# Shaping a minibinder against a bacterial HPr protein

A leucine juts from a helix of the target, a bacterial HPr family phosphocarrier protein, and forms a hydrophobic patch with its neighbours. The starting design was a three-helix minibinder of 66 residues. All structures and effects on binding described here came from a structure prediction model, and none from an experiment.

Target sequence: MPRARVTIQRGAGLHARPAAEFVKLANRFTASTKVRLNGRQADAKSILGILGLGANGGAEVELEVEGEDAEPALAALRDFLETPTE

Starting binder: SEEERKFIRMAEKLVDGFIKNPEAEGGYKKKFKKFNKMYERVKDSEKAQKAVKKLDKKLLKALERL

Here is the predicted structure of the unmutated complex.
């Protein structure tokens, strides 16, 4: 089961638009993804769950991915979080 | 149950309010955190699960237009 600890390099963190982009990206894969922060977790395919994490820029989250396409899903989601946007 | 109805009403109000003004500062992070906490108490309810799935799709679609 692929896992990664990722520091969110996006200055805005996972606010409304970045959160929607993250969730949309996660929905492109069949793998399920859990995002953990400070003892809470959310399904990466749930915008309500992701917004509820309250992940700011600089926060360290753990991604845990399971499924046939888990490795490409983890890589994509990690890259998203580590890539700054305007 | 009363807890289920309270949760669903709060969730609907949160989502509809956020969609109307997604750039409002200061409040939504805390409100979504509260939503998740309340959902934990009713997560085994099929009625609550169904409502959340519907609201999740609605919110995601609205945010994609930003």
């Amino acid at each position: 089961m692929p896992r990664a600890r990722v520091t969110i390099q996006r200055g805005a963190g996972l606010h409304a638009r970045p959160a929607a982009e993250f969730v949309k990206l996660a929905n492109r894969f069949t793998a399920s993804t859990k995002v953990r922060l400070n003892g809470r977790q959310a399904d990466a395919k749930s915008i309500l769950g992701i917004l509820g994490l309250g992940a700011n820029g600089g926060a360290e989250v753990e991604l845990e991915v399971e499924g046939e396409d888990a490795e490409p899903a983890l890589a994509a989601l990690r890259d998203f979080l580590e890539t700054p946007t305007e | 149950s009363e807890e289920e109805r309270k949760f669903i009403r709060m969730a609907e109000k949160l989502v509809d309010g956020f969609i109307k003004n997604p750039e409002a500062e200061g409040g939504y992070k805390k409100k979504f955190k509260k939503f998740n906490k309340m959902y934990e108490r009713v997560k085994d309810s099929e009625k609550a699960q169904k409502a959340v799935k519907k609201l999740d799709k609605k919110l995601l679609k609205a945010l994609e237009r930003l």

Each step made one replacement in the reference, the best design so far, and only replacements that improved on it were carried forward.

## Step 1: Met10 to Lys

Binder Met10, on helix 1, had no steady contact with the target. With lysine there, predicted affinity was about the same. Lys10 also stayed out of the interface, which probably explains the indifference.

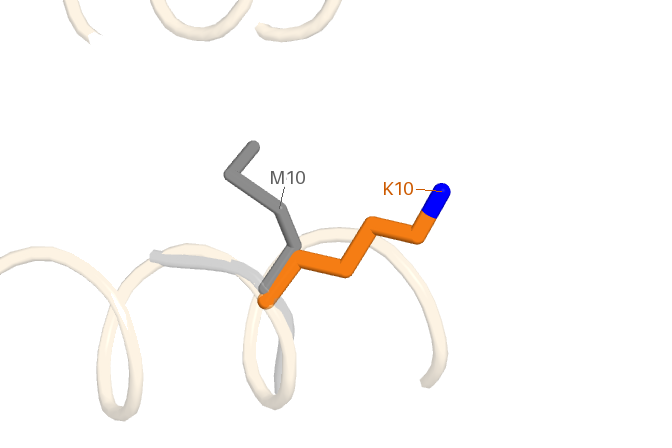
Met10 to Lys, with the old side chain gray and the new one orange; target residues, blue in close-ups, are too distant to appear here. Throughout, dashed lines are the polar contacts of just the one model drawn; the description keeps to bonds found in a majority of the models.

## Step 2: Phe32 to Arg

On binder helix 2, Phe32 rested against target Leu48 and Leu51. Arginine was predicted to destabilize the complex. Arg32 met target Gly52 instead, and among other shifts, binder Phe35 lost contact with Leu48. A charged side chain was probably a poor cover for the leucines.

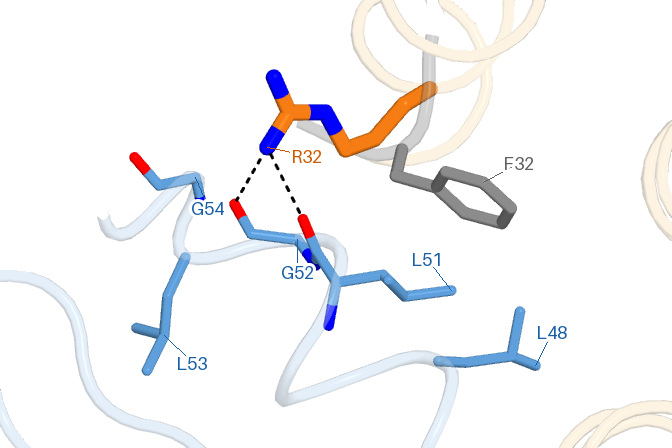
Phe32 to Arg, with target Leu48, Leu51 and Gly52.

## Step 3: Lys33 to Ser

Binder Lys33, on helix 2, held its positive charge near that of target Arg40. Serine left predicted affinity essentially unchanged. It only grazed Arg40 and Gly52, while binder Glu25 reached target His15 and Ala16. Removing the like charge was apparently not enough to help.

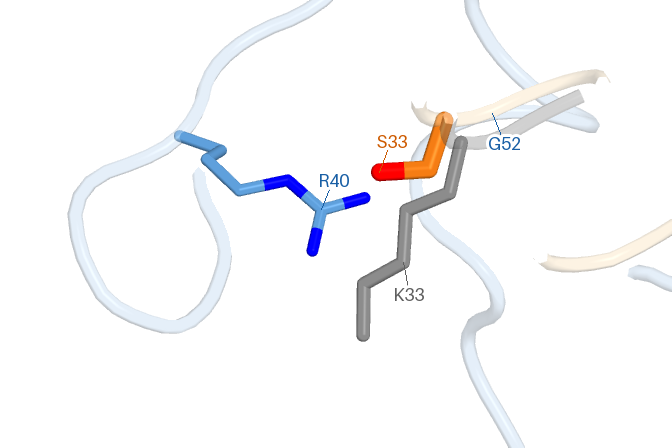
Lys33 to Ser, with target Arg40 and Gly52.

## Step 4: Glu64 to Tyr

Glu64, on binder helix 3, just brushed target Lys24. Tyrosine was predicted neither to stabilize nor to destabilize the complex. It lay against target Glu21 and Lys24, but contact with such flexible, charged side chains may be worth little.

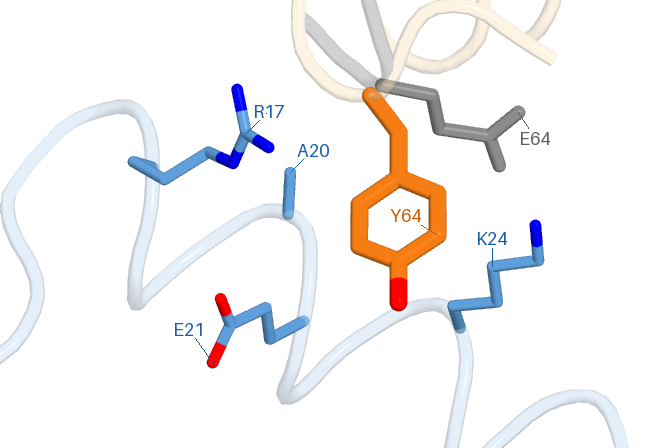
Glu64 to Tyr, with target Arg17, Ala20, Glu21 and Lys24.

## Step 5: Lys33 to Ile

Binder Lys33, still close to target Arg40, was next replaced with isoleucine. Predicted affinity was higher, and this design became the reference. Ile33 packed against target Arg40 and Gly54. Binder Asn36 also settled against Arg40 and Gly52 and hydrogen-bonded to the backbone of target Gln41. Since serine had removed the charge without benefit, the added packing was the likelier cause.

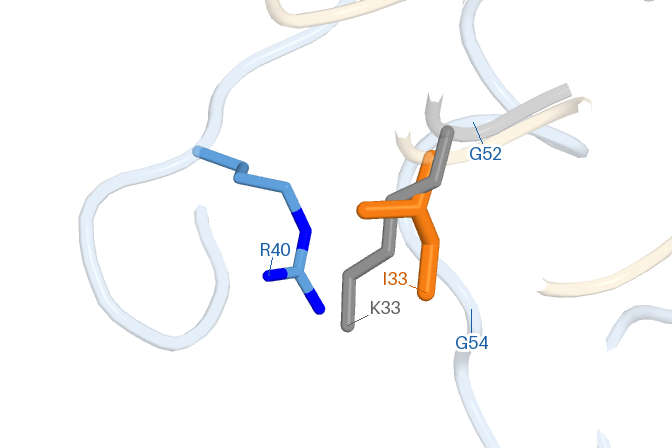
Lys33 to Ile, with target Arg40, Gly52 and Gly54.

## Step 6: Val52 to Leu

From helix 3, binder Val52 made glancing contact with target Ser46 and Leu48. Leucine lowered predicted affinity. Leu52 merely skimmed Leu48, while binder Ile33 lost its packing with target Arg40 and Gly54, and binder Asn36 parted from Arg40. The longer side chain may have shifted how helix 2 sat on the target.

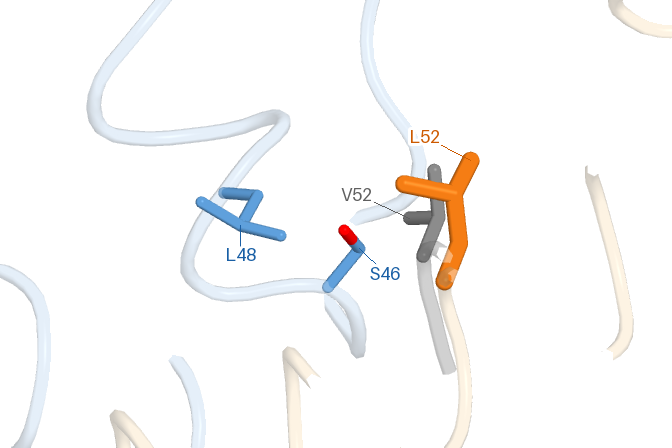
Val52 to Leu, with target Ser46 and Leu48.

## Step 7: Leu59 to Ile

Binder Leu59, on helix 3, leaned on target Ile47 and Leu48. Predicted affinity held steady with isoleucine. Ile59 kept the same partners, and binder Leu55 gained contact with Leu48, so either shape seemed to fit in this setting.

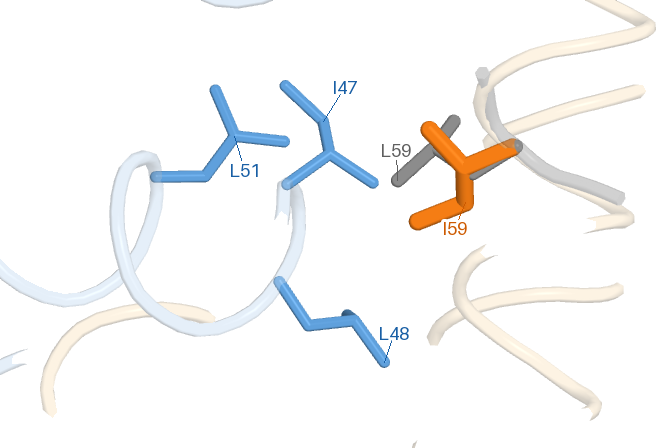
Leu59 to Ile, with target Ile47, Leu48 and Leu51.

## Step 8: Glu64 to Asp

In the current reference, binder Glu64 lay against target Lys24 and formed a salt bridge with it. Shortening it to aspartate made no clear difference to predicted affinity. Asp64 preserved both interactions, presumably because the flexible lysine could adjust.

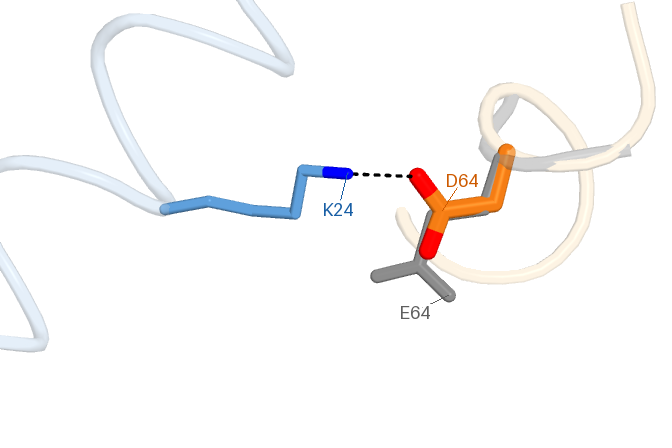
Glu64 to Asp, with target Lys24.

## Step 9: Phe32 to Ser

Binder Phe32, whose ring covered target Leu48 and Leu51, was changed to serine. The replacement was predicted to destabilize the complex. Ser32 touched target Leu51 and Gly52 but not Leu48, and binder Ile33 and Asn36 each lost some contact. Arginine and serine had both given up Leu48, suggesting that this position needed hydrophobic bulk.

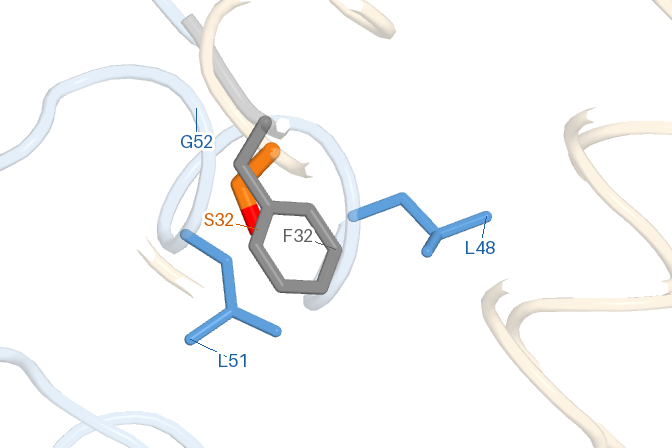
Phe32 to Ser, with target Leu48, Leu51 and Gly52.

## Step 10: Leu63 to Ile

Near the end of helix 3, binder Leu63 sat against target Ala16, Ala20 and Ile47. With isoleucine, predicted affinity was far higher, making this the new reference. Ile63 touched the same residues, so the contacts alone did not explain the gain. Isoleucine branches closer to the backbone and may have fitted the surface over the small alanines more snugly.

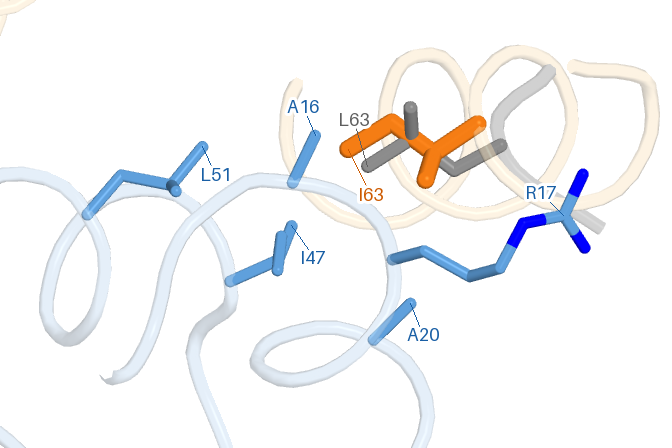
Leu63 to Ile, with target Ala16, Ala20 and Ile47.

## Step 11: Arg41 to Lys

Arg41, on binder helix 2, lacked any lasting target contact. Predicted affinity hardly moved when lysine took its place. Lys41 kept the positive charge and likewise found no partner on the target.

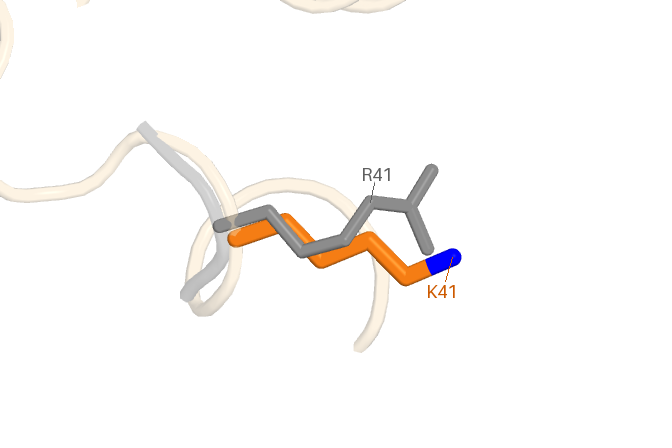
Arg41 to Lys, with no target residue near enough to draw.

## Step 12: Leu59 to Ile

Binder Leu59, still against target Ile47 and Leu48, was again replaced with isoleucine, now one helical turn from Ile63. Predicted affinity was lower. Ile59 retained its partners, but binder Leu60 lost contact with target Lys24. The same replacement had been neutral alongside Leu63, so the neighbouring isoleucines may have strained the helix or its fit. A replacement's effect can depend on what came before it.

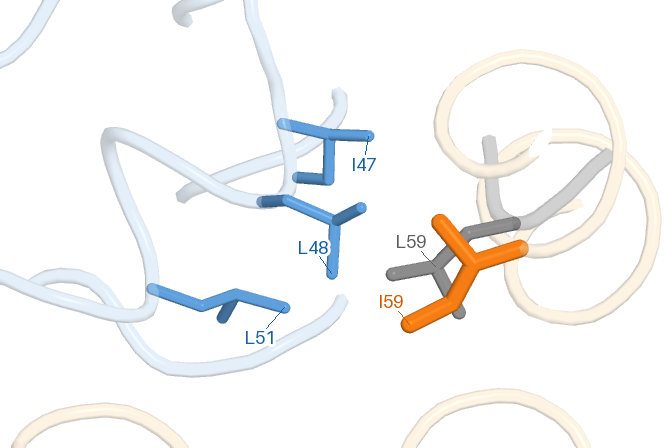
Leu59 to Ile, shown with target Ile47, Leu48 and Leu51.

## Step 13: Glu2 to Lys

Binder Glu2, at the start of helix 1, did not engage the target. Reversing its charge left predicted affinity much as before. Lys2 made no steady contact either, and binder Glu64 lost its packing with target Lys24 at no evident cost.

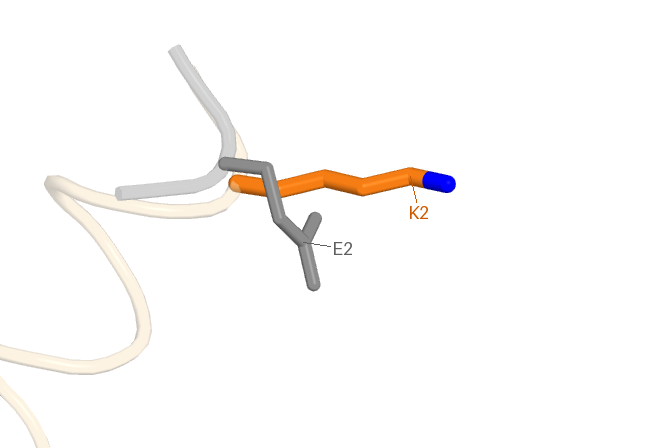
Glu2 to Lys, with no target residue close enough to show.

## Step 14: Lys29 to Gln

On helix 2, binder Lys29 lay over target Gly54 and hydrogen-bonded to target Asn56. Glutamine gave similar predicted affinity. Gln29 reproduced both interactions, suggesting that a long polar side chain sufficed without the charge.

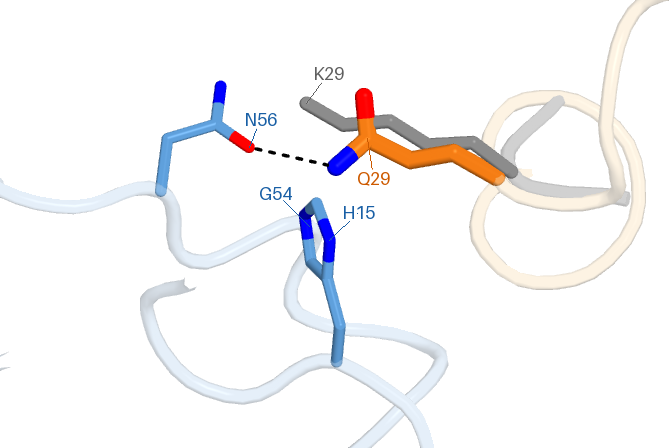
Lys29 to Gln, with target His15, Gly54 and Asn56.

## Step 15: Asp56 to Ser

Binder Asp56, on helix 3, nestled against target Ser46, Ile47 and Leu48, hydrogen-bonding to the serine and to the backbone of the other two. Its replacement was predicted to destabilize the complex severely. Ser56 kept only the bond to Ser46. Backbone NH groups at the start of a helix lack partners within it, and a carboxylate caps them well. Short, neutral serine probably could not do the same.

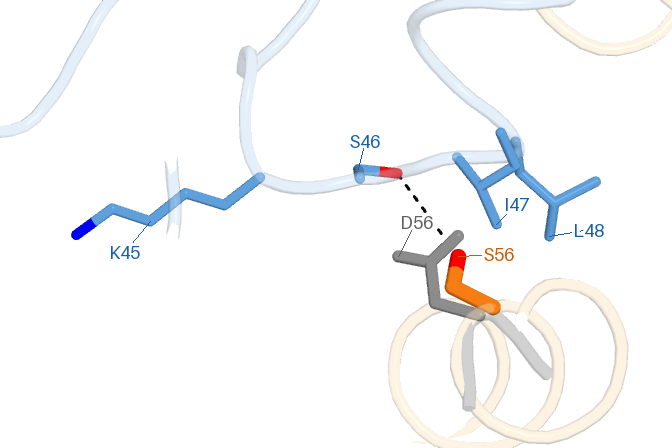
Asp56 to Ser, with target Ser46, Ile47 and Leu48.

## Step 16: Lys57 to Arg

Binder Lys57, next along helix 3, had no consistent target contact. With arginine, predicted affinity stayed level. Arg57 remained outside the interface too, and the loss of packing between binder Glu64 and target Lys24 again seemed unimportant.

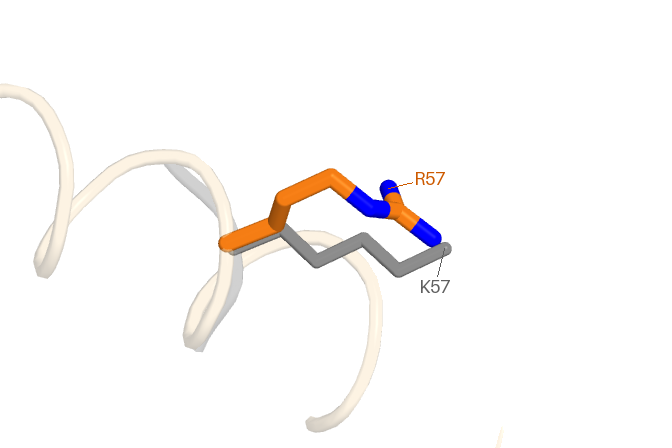
Lys57 to Arg, with no target residue within drawing range.

## What the predictions favored

The best design came from step 10 and carried Lys33 to Ile and Leu63 to Ile. Its predicted affinity was far higher than that of the starting binder, and its interface was modelled with confidence.

Final binder: SEEERKFIRMAEKLVDGFIKNPEAEGGYKKKFIKFNKMYERVKDSEKAQKAVKKLDKKLLKAIERL

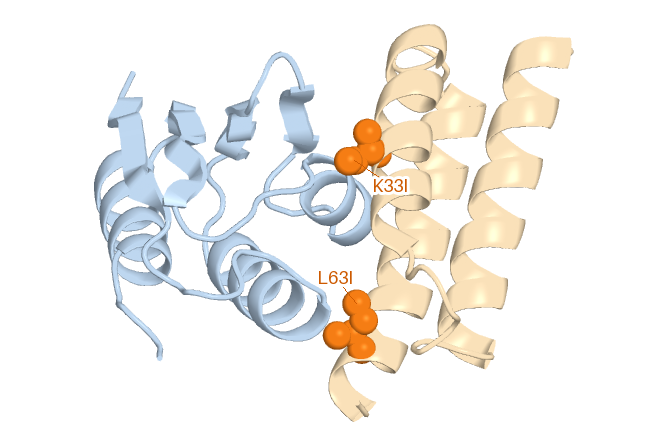
The final complex, with the target pale blue, the binder pale orange and the changed side chains, Ile33 and Ile63, as orange spheres.

The predictions favored a binder that covered target Ile47, Leu48 and Leu51 with hydrophobic side chains and capped the start of their helix with Asp56. On the binder, they preferred a large nonpolar ring at position 32, isoleucine at 33 against target Arg40 and Gly54, and isoleucine at 63 over target Ala16 and Ala20, paired with leucine at 59.

Binder positions 29 and 64 tolerated the alternatives tried, and replacements outside the interface gained nothing. The models argued against a polar or charged residue at 32, enlarging Val52 to leucine, placing isoleucine at both 59 and 63, and above all giving up the carboxylate at 56.